Mutating a minibinder against a Paenibacillus GAF domain-containing protein

Target, a GAF domain-containing protein from Paenibacillus: MPEIIGIAAEQLHRLRLDTHSDFVAVALPDSDQRIRFHYADGNDNDRYRHMIVRSGRGVAGVAILLDRMSRLEKGHPQFEKLRLECPVMLAEKLYAAVAIPVILPLNGRGVLLTGSRSFRTYTDHETELMLMTTEAISEWFRINEITEKK

Starting minibinder: NDDEPITPEELRIDLEMAQLIYDSLEEMKEELGEYSDEEIEEVVREVFREQMGLSDSRIDTVLEQYRAEQ

Computed backbone of the complex, before any changes:
Amino acid sequence: MPEIIGIAAEQLHRLRLDTHSDFVAVALPDSDQRIRFHYADGNDNDRYRHMIVRSGRGVAGVAILLDRMSRLEKGHPQFEKLRLECPVMLAEKLYAAVAIPVILPLNGRGVLLTGSRSFRTYTDHETELMLMTTEAISEWFRINEITEKK
Amino acid sequence: NDDEPITPEELRIDLEMAQLIYDSLEEMKEELGEYSDEEIEEVVREVFREQMGLSDSRIDTVLEQYRAEQ
Repeated sequence: MPEIIGIAAEQLHRLRLDTHSDFVAVALPDSDQRIRFHYADGNDNDRYRHMIVRSGRGVAGVAILLDRMSRLEKGHPQFEKLRLECPVMLAEKLYAAVAIPVILPLNGRGVLLTGSRSFRTYTDHETELMLMTTEAISEWFRINEITEKK
Repeated sequence: NDDEPITPEELRIDLEMAQLIYDSLEEMKEELGEYSDEEIEEVVREVFREQMGLSDSRIDTVLEQYRAEQ
């Protein structure tokens, strides 16, 4: 339970500030293997807690499917389709987002979603910060899985 | 579980999401020009089922109420 909440909250809050974003969230697999959003910063409501990331659906699901960064910005040829398939973007009124897979033990995957309530384009520096955040989260799970298995 | 009565707050959240999903689809309909009303409802149901985990029974309840309020 646990200390991931504290680590994730600090990392998400710092990332949101440093990227000048309105919303940051992490989706992780549950015991039923469905990937759900568990942690957020900057959210206006708690609807994100009910939302599932499906491989190949929406900006977050594309990141899972392709196992790499996926971004949604003004001018994307499938902007509305990919936004619709990511209902957290609708619920939080986001118009730009970047999704990056989070590598987890036992070949698991989560996703970090960072977004803005205004149209914008994230810089390379900002997306680098997002990648570093995924690495920090991945490392925490790696360390704690080893500890719990002993 | 899925068979438990939907609470008023849960229904309000689902109705708000229905509005957001339909609004997004209307924007796509204007751009793409090929969605029928039947196809729109199919997409709405798919989002609720696949992306929000609602049962078909709960989706029916939400959409019945949504249509009544339009």

All structures and binding effects below were computed, not measured.

1. The first mutant was M28Q, in the binder's first helix, where methionine lay against the target's E80 and K81. Predicted affinity worsened, and the starting design remained the parent. The mutant could not be placed reliably on the target. Methionine may have been covering the greasy stems of those charged side chains, a job that suits polar glutamine less well.

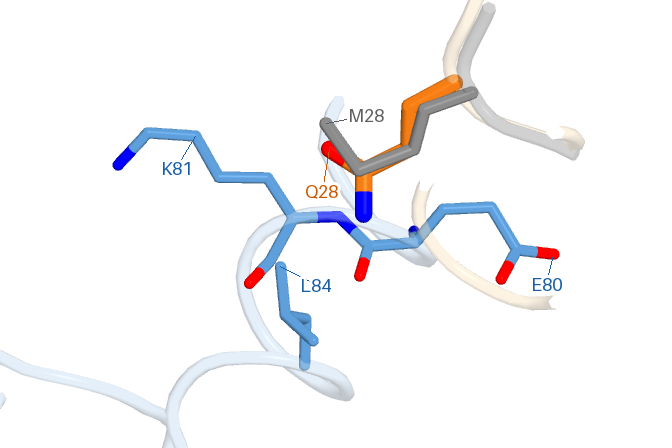
M28Q near the target's E80, K81 and L84, with the old side chain in gray, the new one in orange and target residues in blue. Only one of the repeated predictions is pictured each time, with dashes for its possible hydrogen bonds; only those that persist from model to model count as bonds in the text.

2. L20F changed a first-helix leucine that rested on the target's L90. It greatly weakened predicted binding and left no trustworthy model of the complex. Both residues are hydrophobic, so the trouble was probably the size or shape of the ring.

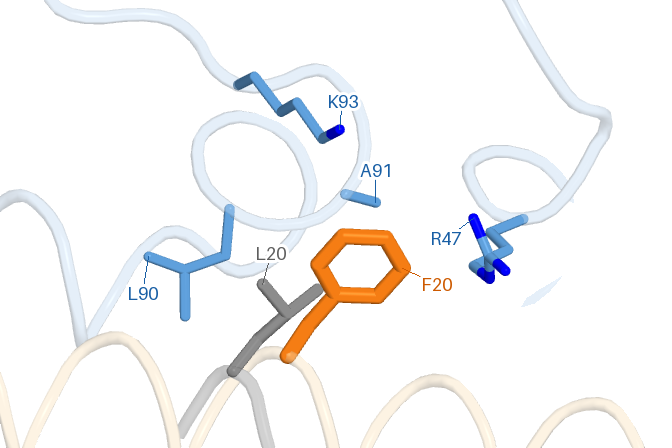
L20F with the target's R47, L90, A91 and K93.

3. L20W/E50M replaced the same leucine along with binder E50, in the second helix, which held the target's R54 through a salt bridge and a backbone hydrogen bond. The prediction put this mutant far below the parent, with its position on the target unresolved. A still larger ring at 20 and the lost charge pair could each have contributed.

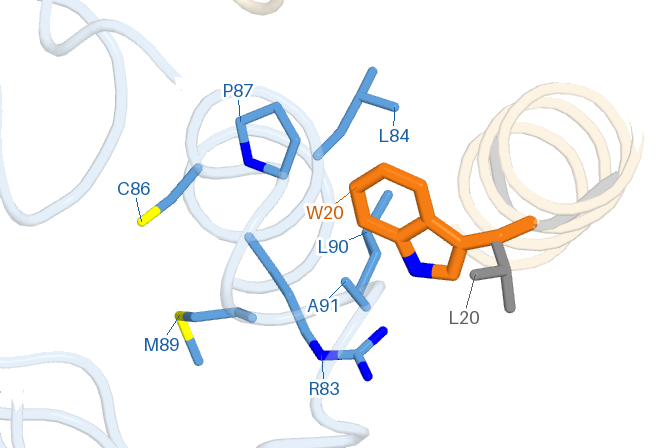
L20W, overlaid on the parent's pose, with the target's R83, L84, C86, P87, M89, L90 and A91.

4. Next came I21M/Q51I. Binder I21 touched the target's L84. Binder Q51 paired backbone to backbone with the target's I52, hydrogen-bonded to the backbone of E85 and leaned on P87. With both mutations, affinity was expected to drop sharply, and no convincing complex emerged. Isoleucine branches close to the backbone and may fit poorly at 51, but its effect could not be separated from the methionine's.

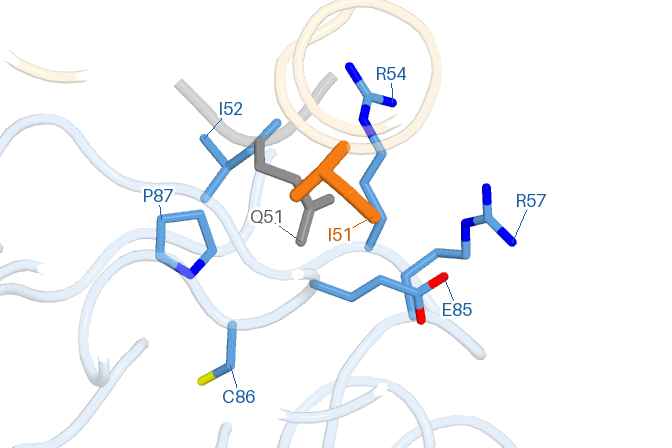
Q51I among the target's I52, R54, R57, E85, C86 and P87.

5. I21F/Q51H revisited the isoleucine on target L84 and the glutamine beside target I52, E85 and P87. When these mutations went in, predicted affinity rose greatly, and the mutant became the parent. F21 spread across the target's L84, P87 and L90. H51 kept the glutamine's contacts, added a hydrogen bond to the I52 backbone and settled against R54, R57 and E85. Binder S24 also met target L90. Both rings seemed to cover more surface, though neither could be credited alone.

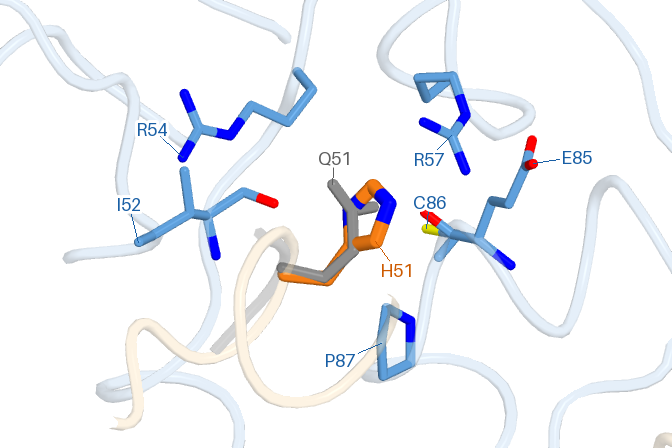
Q51H among the target's I52, R54, R57, E85, C86 and P87.

6. H51W/M52Q altered the new histidine, bonded to the backbones of target I52 and E85, and binder M52, which only grazed the target's H50, M51 and I52. Modelled affinity was much worse, and the binding arrangement was uncertain. Tryptophan may have been too large for the site, or the methionine may have mattered more than its light contacts suggested.

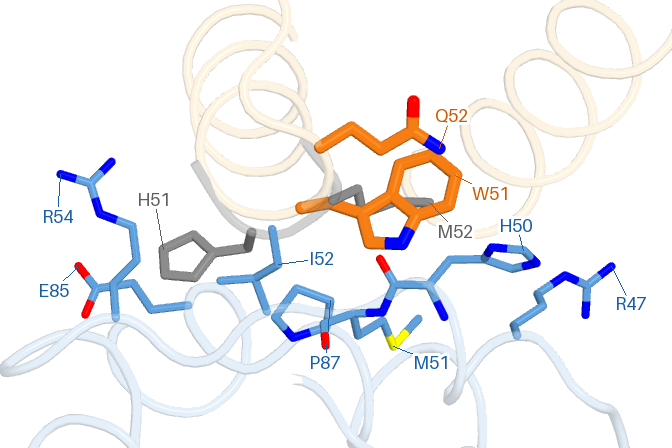
H51W/M52Q with the target's R47, H50, M51, I52, R54, E85 and P87.

7. M17V shortened a first-helix side chain that touched the target's R47, M51 and A91. The mutation weakened computed binding severely and gave no dependable docked structure. Valine probably could not span that patch as the long, flexible methionine had, and it is also less comfortable in a helix.

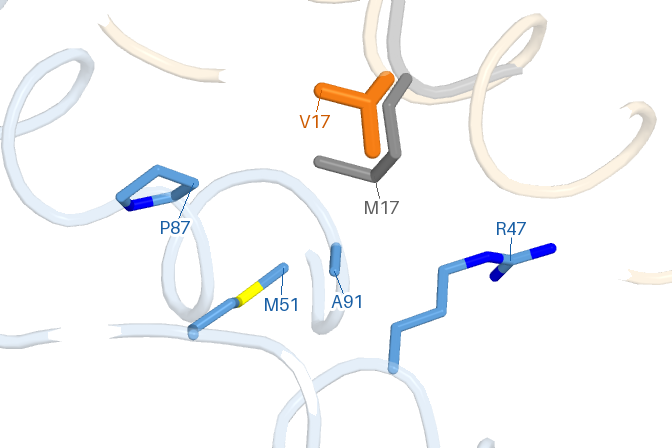
M17V, overlaid on the parent's pose, with the target's R47, M51, P87 and A91.

8. L20D put an acid in place of the binder leucine resting on target L90. This mutant ranked far below the parent in predicted binding and could not be positioned with confidence. A charge is costly to bury against a hydrophobic side chain. Together with the aromatic substitutions, this suggested that position 20 needed both leucine's greasiness and roughly its shape.

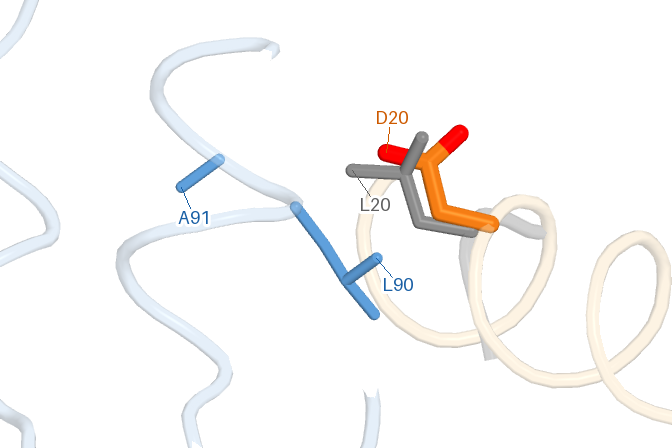
L20D, overlaid on the parent's pose, with the target's L90 and A91.

9. E50H swapped out the binder glutamate that formed a salt bridge with target R54. Affinity was predicted to decrease. The histidine still touched R54 and hydrogen-bonded to it, but a mostly neutral ring was probably an incomplete substitute for a well-placed negative charge.

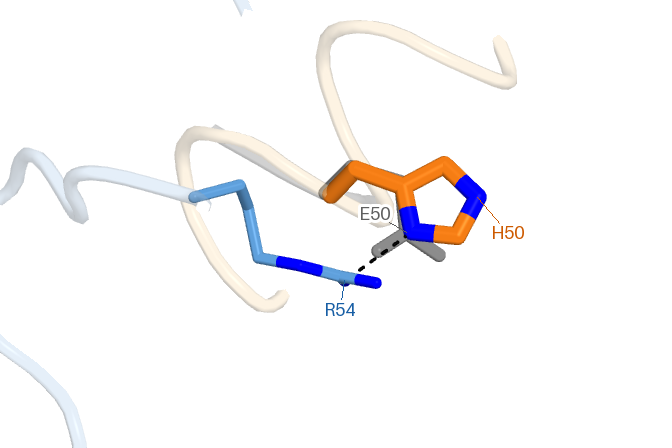
E50H beside the target's R54.

10. M52T changed only the second-helix methionine that brushed the target's H50, M51 and I52. With threonine there, predicted affinity fell steeply, and no reliable complex was found. Such faint contacts did not explain the loss. Methionine may have supported the binder's own fold, which would also fit the result for H51W/M52Q.

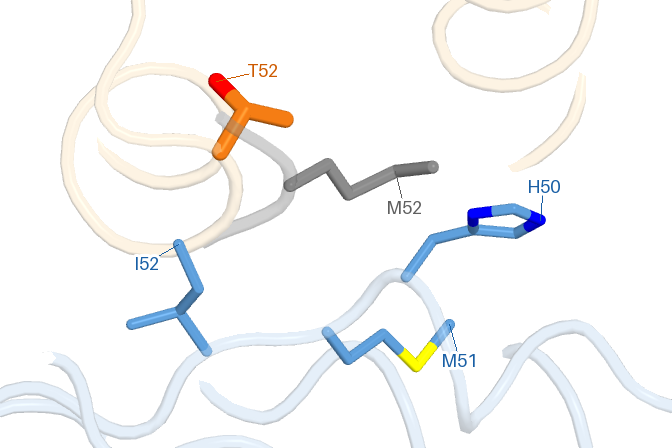
M52T with the target's H50, M51 and I52.

11. E16A/E50W replaced two binder glutamates: E16, in the first helix, was salt-bridged to target R47, and E50 to target R54. Computed affinity worsened greatly. A16 hardly reached R47, and binder R12, I13 and M17 lost touch with that arginine too. W50 lay against R54 and kept the backbone hydrogen bond. Losing both salt bridges was the likely cause, although the share of each was unknown.

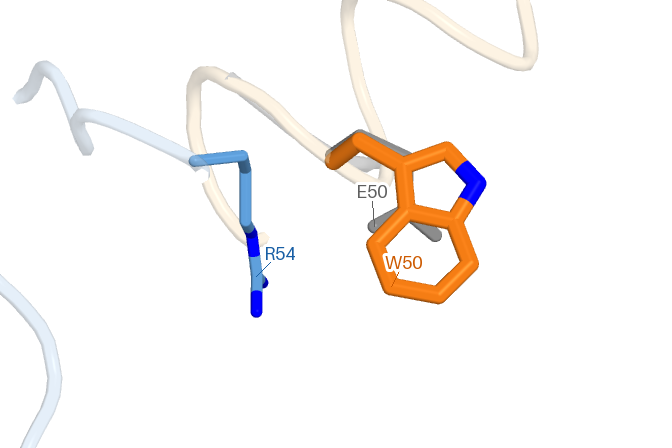
E50W beside the target's R54.

12. F21A trimmed away the binder ring that covered the target's L84, P87 and L90. It weakened predicted binding by a wide margin, leaving the mutant without a credible pose. A methyl group could hardly cover that hydrophobic patch. This single mutation showed that the parent's predicted binding leaned heavily on F21, though not how much of the earlier gain F21 had supplied.

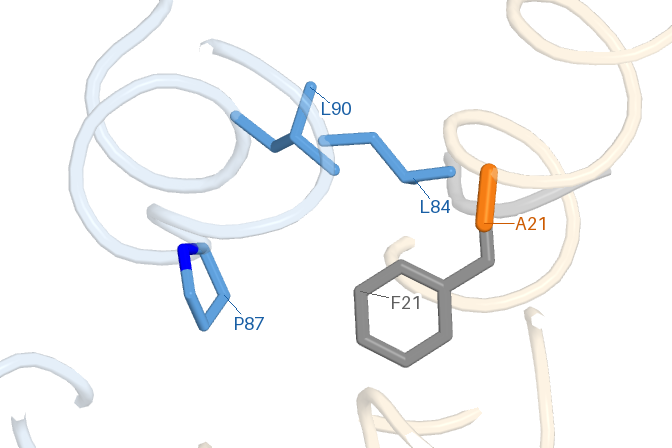
F21A with the target's L84, P87 and L90.

13. H51F exchanged the binder histidine that hydrogen-bonded to the backbones of target I52 and E85 and nestled against R54, R57 and P87. The prediction placed it above the parent, and it was carried forward. F51 kept the backbone pairing with I52 and still pressed against R54, R57, E85 and P87, while the side-chain hydrogen bonds disappeared. The site apparently valued a flat, single ring more than those bonds. That reading also fit the isoleucine and tryptophan mutants, though each carried a second mutation.

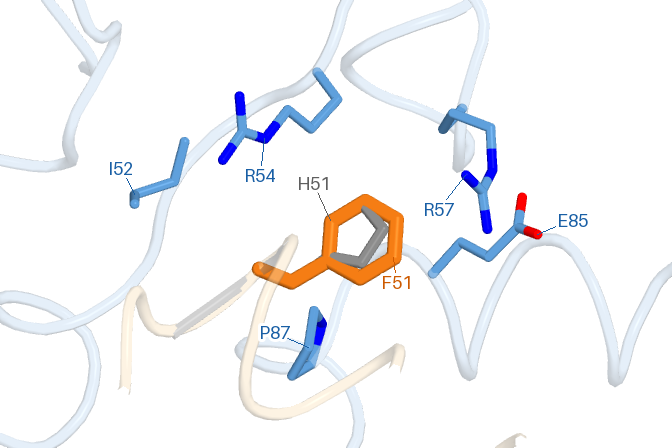
H51F among the target's I52, R54, R57, E85 and P87.

14. E16L/E50D again changed the binder glutamates paired with the target's R47 and R54. A large decrease in affinity was expected for this combination. L16 touched R47 but could not form a salt bridge. D50 bridged to both R54 and R57, although the backbone hydrogen bond was gone. The added charge pair was evidently not enough to offset the neutral residue at 16, the shorter reach at 50, or both.

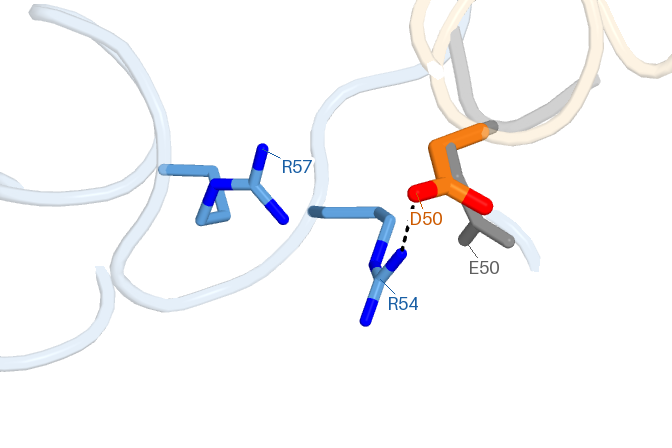
E50D with the target's R54 and R57.

15. E27L replaced a first-helix glutamate that sat against the target's E80, acid beside acid. When leucine went in, predicted affinity rose, and this mutant became the parent. L27 kept the contact with E80, and the neighboring binder M28 now reached target L84 as well. The gain probably came from removing the repulsion while keeping a side chain that could lie along the stem of E80.

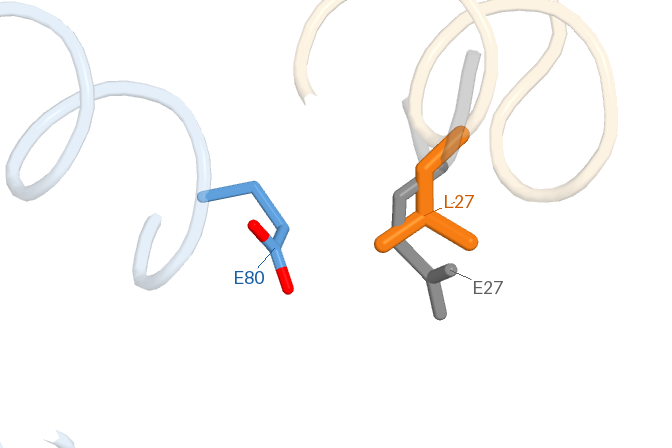
E27L beside the target's E80.

16. E16W changed the binder's salt-bridge partner for target R47, this time on its own. Predicted affinity worsened. The tryptophan lay against the target's R47 and A91, but the salt bridge was gone and binder M17 no longer touched R47. As with alanine and leucine, a neutral side chain seemed unable to stand in for the charge, even when it covered new surface.

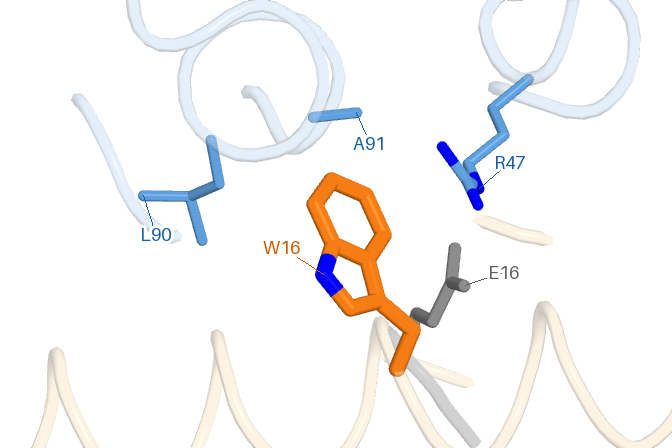
E16W with the target's R47, L90 and A91.

17. E16R/E50D reversed the charge facing target R47 and shortened the acid bridged to target R54. The pair greatly weakened modelled binding. R16 lost the contact with R47 and sat near the target's K93, another positive charge, while D50 kept a salt bridge to R54. The reversal was a plausible culprit, but aspartate was never tried alone at 50 and could not be cleared.

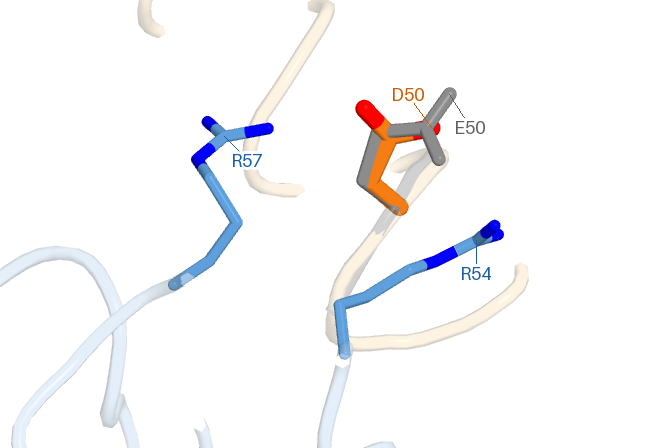
E50D with the target's R54 and R57.

The best design was the one from mutant 15, which carried I21F/E27L/Q51F relative to the start. Its predicted binding was far better than the starting design's, and its interface was modelled with confidence.

Final minibinder: NDDEPITPEELRIDLEMAQLFYDSLELMKEELGEYSDEEIEEVVREVFREFMGLSDSRIDTVLEQYRAEQ

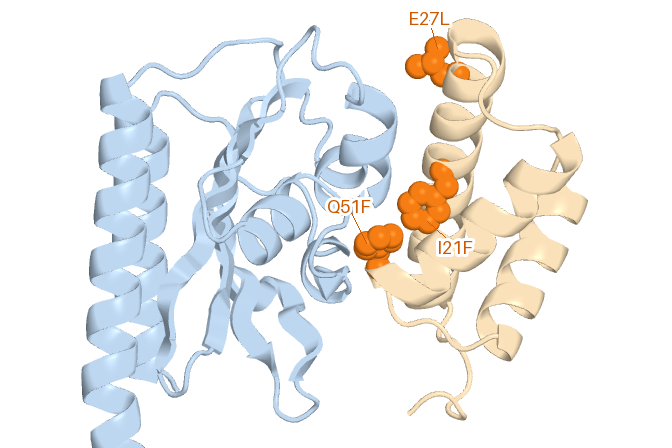
The final complex, with the target in pale blue, the binder in pale orange and the side chains that differ from the start as orange spheres.

The predictions favored a well-fitted hydrophobic core. On the binder's first helix, that meant phenylalanine at 21 over the target's L84, P87 and L90, leucine at 20 against L90, and a long methionine at 17 across R47, M51 and A91. Near the target's E80 and K81, they preferred the nonpolar L27 and M28. On the second helix, they favored a single ring at 51, phenylalanine over histidine, lying among the target's R54, R57, E85 and P87 with its backbone paired to I52. Binder M52 was also best left alone, for reasons its contacts did not reveal.

Around that core, the predictions favored glutamates facing the target's arginines: binder E16 for R47 and E50 for R54. Binder E46 paired with R57 but was never varied. They disfavored neutralizing the acids at 16 or 50, placing an acid beside target E80, putting a ring or a charge at binder position 20, shrinking 17 or 21, and making 28 or 52 polar.